The target was a HicB-like antitoxin of toxin-antitoxin system domain-containing protein from Candidatus Gottesmanbacteria.

Target sequence, possibly a single domain of the protein: MDTKIPELLYKMIIEEDEDGYFVASVPELPGCHTQGKSLKQVRSRIKEAIHLYLTVHKDYLKDKIKTPGSLVNFFGIEDIKIRYAQT

Starting nanobody, numbered sequentially along the chain: EVQLVESGGGLVQPGGSLRLSCAASGGDASLSKAGWFRQAPGKEREFVAAINSKFDVTAYADSVKGRFTISADNSKNTAYLQMNSLKPEDTAVYYCAKLENLEITDWGQGTLVTVSS

Every structure and every effect on binding described here came from computation, and none was measured in an experiment.

The first variant, E100->G in the binder's CDR3, scored about level with the starting design. The glutamate had made no stable contact with the target, and the glycine only grazed target residues H51 and T55. Removing the side chain and its charge therefore appeared to cost little, and the starting design remained the incumbent.

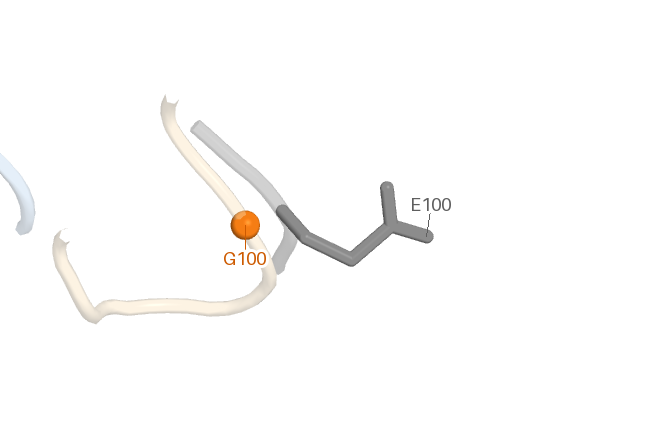
Close-up of E100->G, with the old side chain gray and the new one orange; target residues, blue in these close-ups, were too distant to be drawn here. These views use one predicted model apiece and draw its polar contacts as dashes; the discussion ignores those that don't recur across predictions.

The next variant combined A50->F and F55->L in CDR2 and was predicted to bind far more weakly. In the incumbent, the binder's A50 rested against target L52, while its F55 lay against target E48 and made a backbone hydrogen bond to target R45. The variant could not be placed reliably on the target, so there were no new contacts to inspect. A much larger side chain at 50 might have caused crowding, and a smaller one at 55 might have lost useful surface, but this pair could not separate the two effects. Both mutations were dropped.

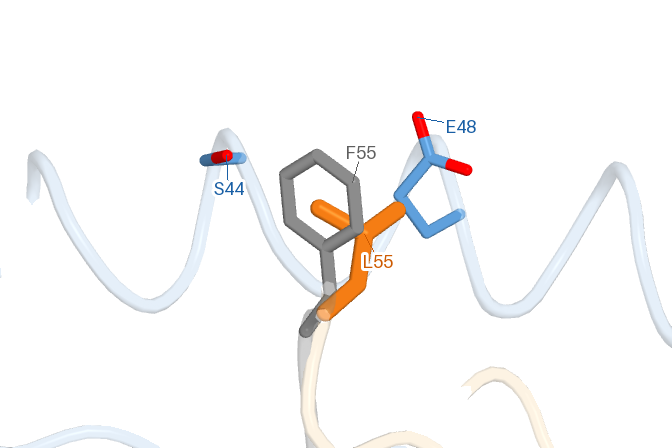
F55->L near target S44 and E48, with the variant superimposed on the earlier design's pose.

K54->R, also in CDR2, was predicted to be harmless, though it brought no gain. Neither the lysine nor the arginine held a lasting contact with the target. Exchanging one long, positively charged side chain for another presumably left the interface undisturbed, and the lysine was retained.

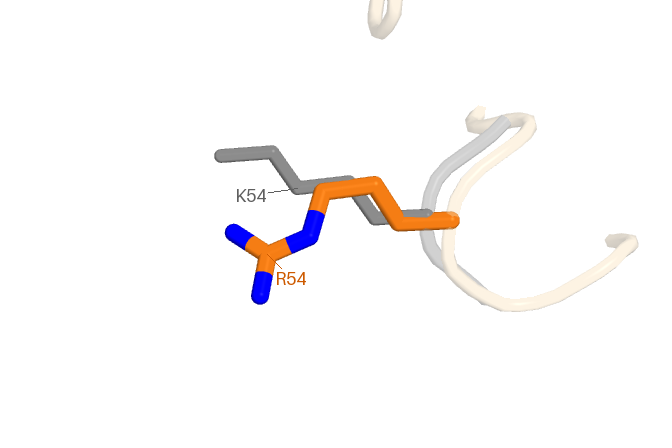
K54->R, with no target residue near enough to be shown.

With E103->Y in CDR3, predicted affinity was essentially unchanged. The glutamate had brushed target T55, and the tyrosine brushed both T55 and K58. The neighboring binder residues changed their contacts too: E100 gained a backbone hydrogen bond to target T55, and N101 came against target H51 while L102 lost its contact with that histidine. The loop seemed to have traded contacts with no net benefit, and the mutation was not kept.

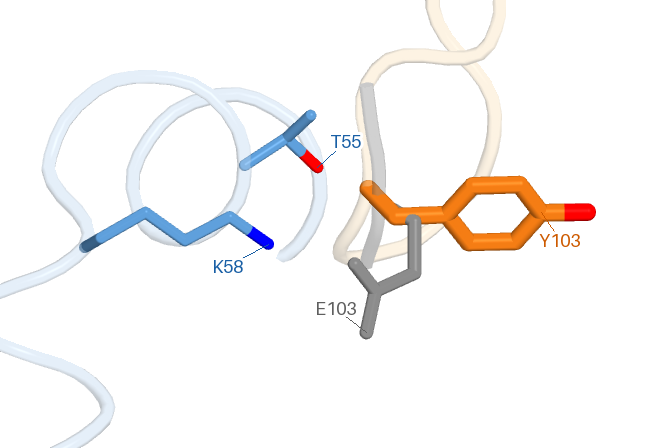
E103->Y beside target T55 and K58.

The CDR2 mutation N52->K scored below the incumbent. The binder's asparagine had formed a hydrogen bond to target E48, whereas the lysine variant had no dependable pose. A lysine near a glutamate might have looked like an opportunity for a salt bridge, but charge helps only if the side chain can place it well. The short amide of asparagine probably suited the distance better, and it stayed.

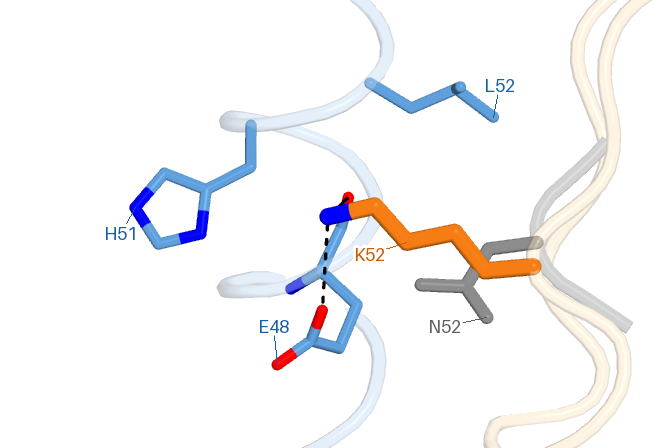
N52->K with target E48, H51 and L52.

The variant carrying N101->Y and L102->Y in CDR3 was predicted to bind more tightly. The binder's N101 had had no persistent partner, but Y101 lay against target E48 and H51 and formed a hydrogen bond to E48. The binder's L102 had contacted target H51 and L61; Y102 kept both, added L54 and made a backbone hydrogen bond to T55. Binder E100 also gained a backbone hydrogen bond to target T55.

Tyrosine offers a broad ring and a polar tip, which plausibly suited this mixture of nonpolar and polar residues along the target helix. Because the mutations arrived together, neither could be credited alone. Both were carried forward in the new incumbent.

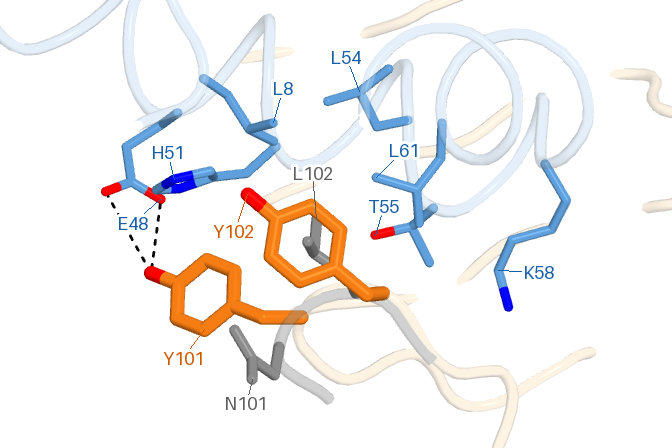
N101->Y and L102->Y among target L8, E48, H51, L54, T55, K58 and L61.

Predicted affinity was much lower after A50->T in CDR2. Like the alanine, the threonine sat against target L52, so the contacts did not explain the loss. One possibility was that a branched side chain with a hydroxyl fitted poorly in a close, nonpolar space. That would also be consistent with the earlier variant containing F50, although its second mutation clouded the comparison. Alanine was kept.

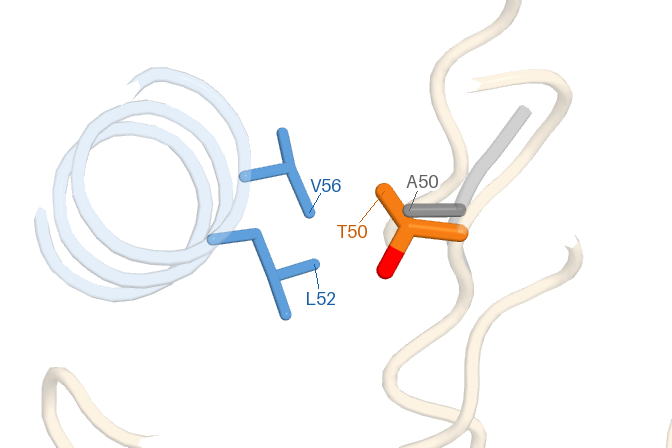
A50->T facing target L52 and V56.

E103->F in CDR3 was predicted to be harmful. The glutamate and the phenylalanine each made only glancing contact with target T55, leaving no clear structural reason for the decline. Tyrosine had been tolerated here, albeit before the neighboring CDR3 mutations, so neither an aromatic ring nor the loss of charge seemed a sufficient explanation. A polar group may have been preferable at this edge of the interface. The incumbent retained E103.

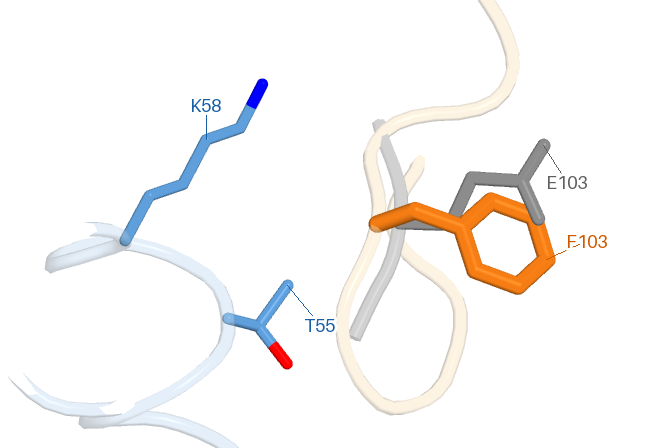
E103->F near target T55 and K58.

Y101->L in CDR3 scored much the same as the incumbent. The leucine preserved the contact with target H51 but gave up both the packing and the hydrogen bond that tyrosine had made with target E48. This suggested that the interactions with E48 were dispensable at this position and that nonpolar contact with H51 could suffice. With nothing gained, Y101 remained.

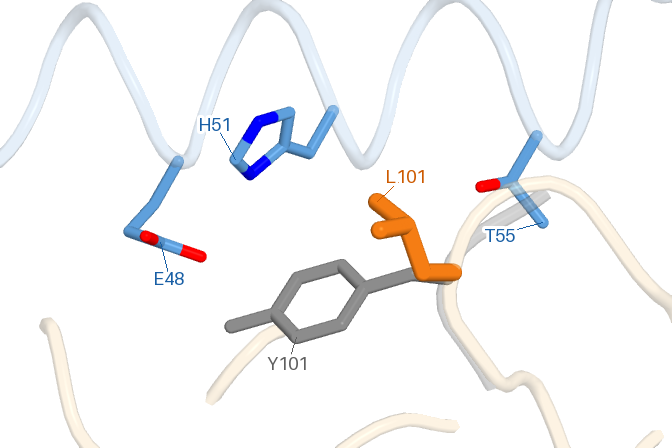
Y101->L with target E48, H51 and T55.

Made on its own, the CDR2 mutation F55->L was predicted to weaken binding greatly. The binder's phenylalanine had lain against target E48, with a backbone hydrogen bond to target R45, and the leucine variant again gave no trustworthy pose. Leucine has the same backbone groups, so the likelier cause was the loss of the flat ring, which may have covered the aliphatic part of E48 and helped position the loop. This mutation could have accounted for the earlier loss with A50->F, leaving the effect of F50 itself unknown. F55 was retained.

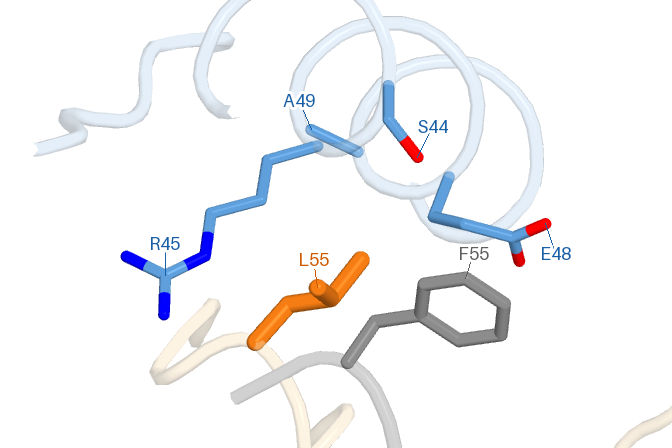
F55->L alongside target S44, R45, E48 and A49.

Pairing A59->P in CDR2 with Y101->T in CDR3 gave a variant that scored far below the incumbent. The binder's A59 had only just reached target L52, and the proline made fuller contact with it. Framework residue K65 of the binder also gained a hydrogen bond to target H33. The threonine at 101, however, lost the tyrosine's contacts with target E48 and H51 and merely skimmed T55.

Losing H51 could have been costly, as could proline's restriction of the backbone and its lack of an amide hydrogen. The loss could not be assigned to either mutation, and neither was kept.

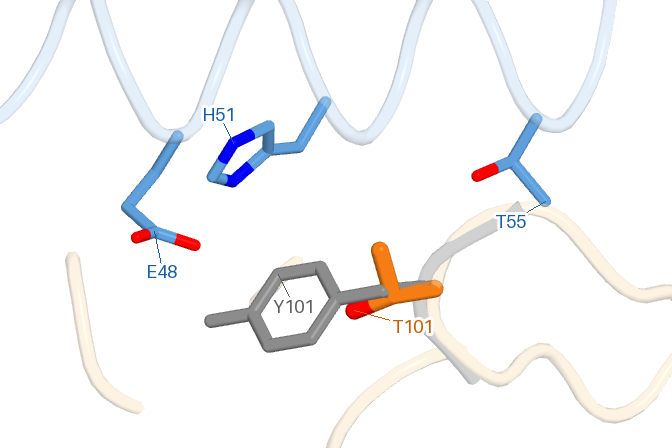
Y101->T, one of the two mutations, with target E48, H51 and T55.

Y101->F in CDR3 was predicted to bind much more weakly. The phenylalanine made no sustained contact with the target, losing both E48 and H51, and binder E100 lost its backbone hydrogen bond to target T55. The missing hydroxyl bond could hardly have been the whole reason, since leucine had been tolerated without it. A reading that fitted all the variants tried on this incumbent was that position 101 needed to stay against H51, as tyrosine and leucine did and threonine and phenylalanine did not. Why the phenylalanine failed to stay there was unclear. Tyrosine was kept.

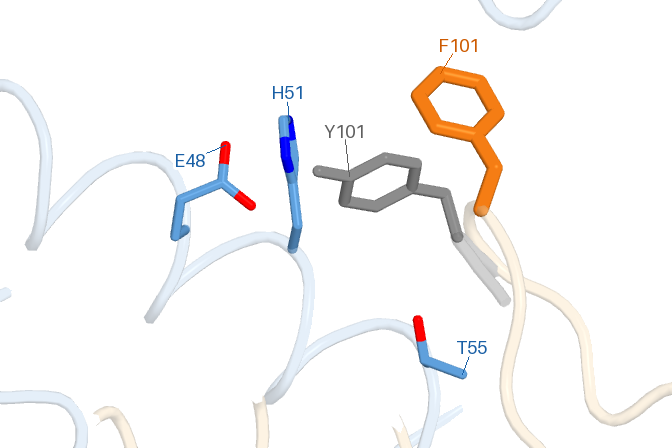
Y101->F shown with target E48, H51 and T55.

A59->L in CDR2 gave a higher predicted affinity. Where the alanine had scarcely met target L52, the leucine nestled against both L52 and Y53. Elsewhere in the binder, L99 gained contact with target V56, while V57 lost its contact with target E48. The longer hydrocarbon side chain probably filled space over a hydrophobic patch that alanine had left exposed. This variant became the incumbent, adding L59 to the two CDR3 tyrosines.

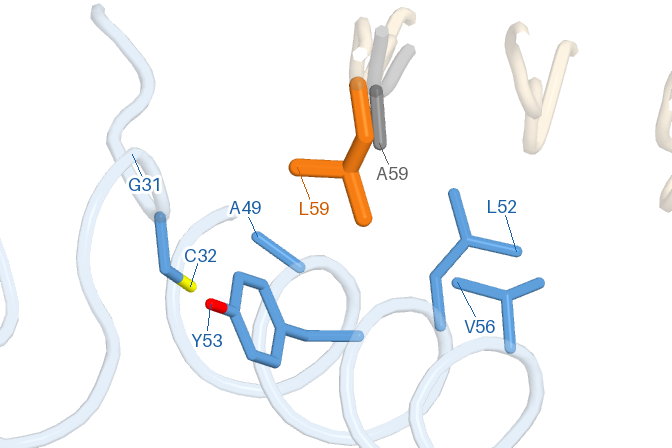
A59->L amid target G31, C32, A49, L52, Y53 and V56.

Changing that residue again, with L59->I, was predicted to be neutral. Isoleucine contacted target L52 and Y53 just as leucine had, and binder V57 regained its contact with target E48. The patch apparently accepted either branching pattern in a nonpolar side chain of this size. L59 stayed in the incumbent.

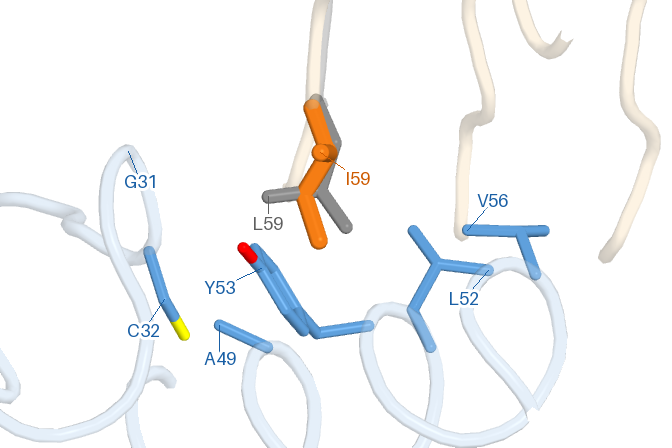
L59->I amid target G31, C32, A49, L52, Y53 and V56.

The CDR3 combination of E100->K and Y102->R had a lower predicted affinity than the incumbent. The lysine lacked the backbone hydrogen bond that E100 had made to target T55. The binder's Y102 had lain against target H51, L54 and L61, with backbone hydrogen bonds to T55 and K58, and the arginine kept only the bond to K58. Two neighbors in the binder also lost partners: L99 parted from target V56, and Y101 from target H51.

Arginine was plausibly a poor replacement for a ring lying against leucines, and the added positive charge may have been unwelcome near target K58. The individual effects were not separated, and both mutations were discarded.

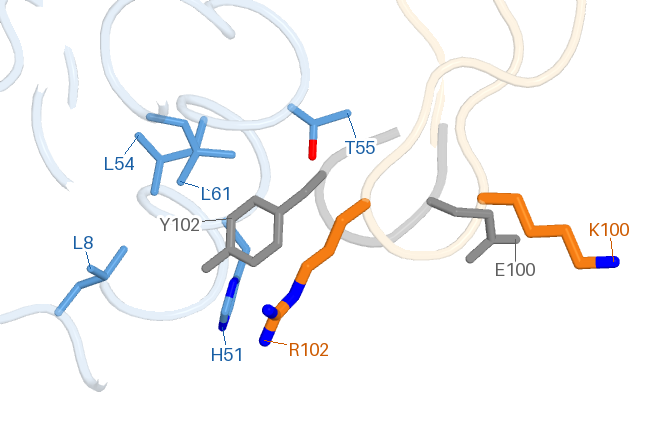
E100->K and Y102->R with target L8, H51, L54, T55 and L61.

F55->Y in CDR2 scored on a par with the incumbent. Tyrosine kept the backbone hydrogen bond to target R45 and the contact with target E48, and its hydroxyl added no new partner. Set beside the large loss with leucine, this supported the inference that the aromatic ring mattered at binder position 55. The incumbent kept its phenylalanine.

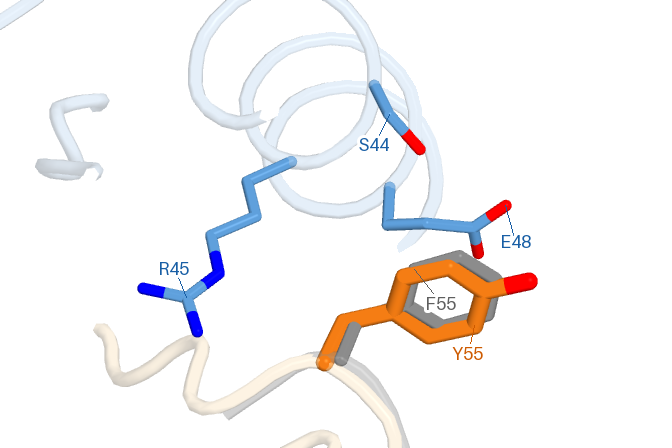
F55->Y next to target S44, R45 and E48.

The best design overall carried A59->L, N101->Y and L102->Y. It scored far above the starting nanobody, and its interface was predicted with moderate confidence.

Final sequence: EVQLVESGGGLVQPGGSLRLSCAASGGDASLSKAGWFRQAPGKEREFVAAINSKFDVTLYADSVKGRFTISADNSKNTAYLQMNSLKPEDTAVYYCAKLEYYEITDWGQGTLVTVSS

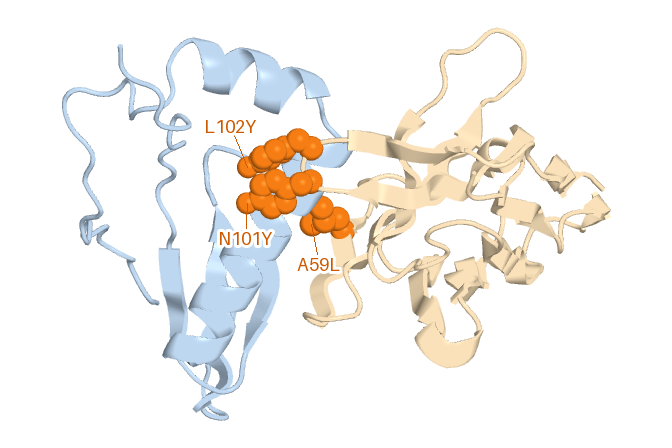
The whole final complex, with the target pale blue, the binder pale orange and the side chains that differ from the start shown as orange spheres.

The predictions favored a binder that covered the target's helical surface from R45 to L61, mostly with aromatic and nonpolar side chains. In CDR2, that meant a ring at 55, either phenylalanine or tyrosine, against target E48, and asparagine at 52 to form a hydrogen bond with the same glutamate. It also meant a small alanine at 50 against target L52, and leucine or isoleucine at 59 over target L52 and Y53.

In CDR3, the favored residues were tyrosine or leucine at 101 against target H51, and tyrosine at 102 across target H51, L54 and L61, with backbone hydrogen bonds from the loop to target T55 and K58. Other binder residues contributed contacts but were never varied: F37, F47 and L99 met target V56, V57 met target R45 and A49, and K65 formed a hydrogen bond to target H33.

The predictions argued against threonine at binder position 50, lysine at 52, leucine at 55, and phenylalanine at 101 or 103. They also disfavored P59 with T101 and K100 with R102, each tested only as a pair. Arginine at 54, glycine at 100 and tyrosine at 103 offered no predicted advantage when tried. The modelled gains came from larger side chains that reached more of the target helix while the existing CDR2 anchors stayed in place.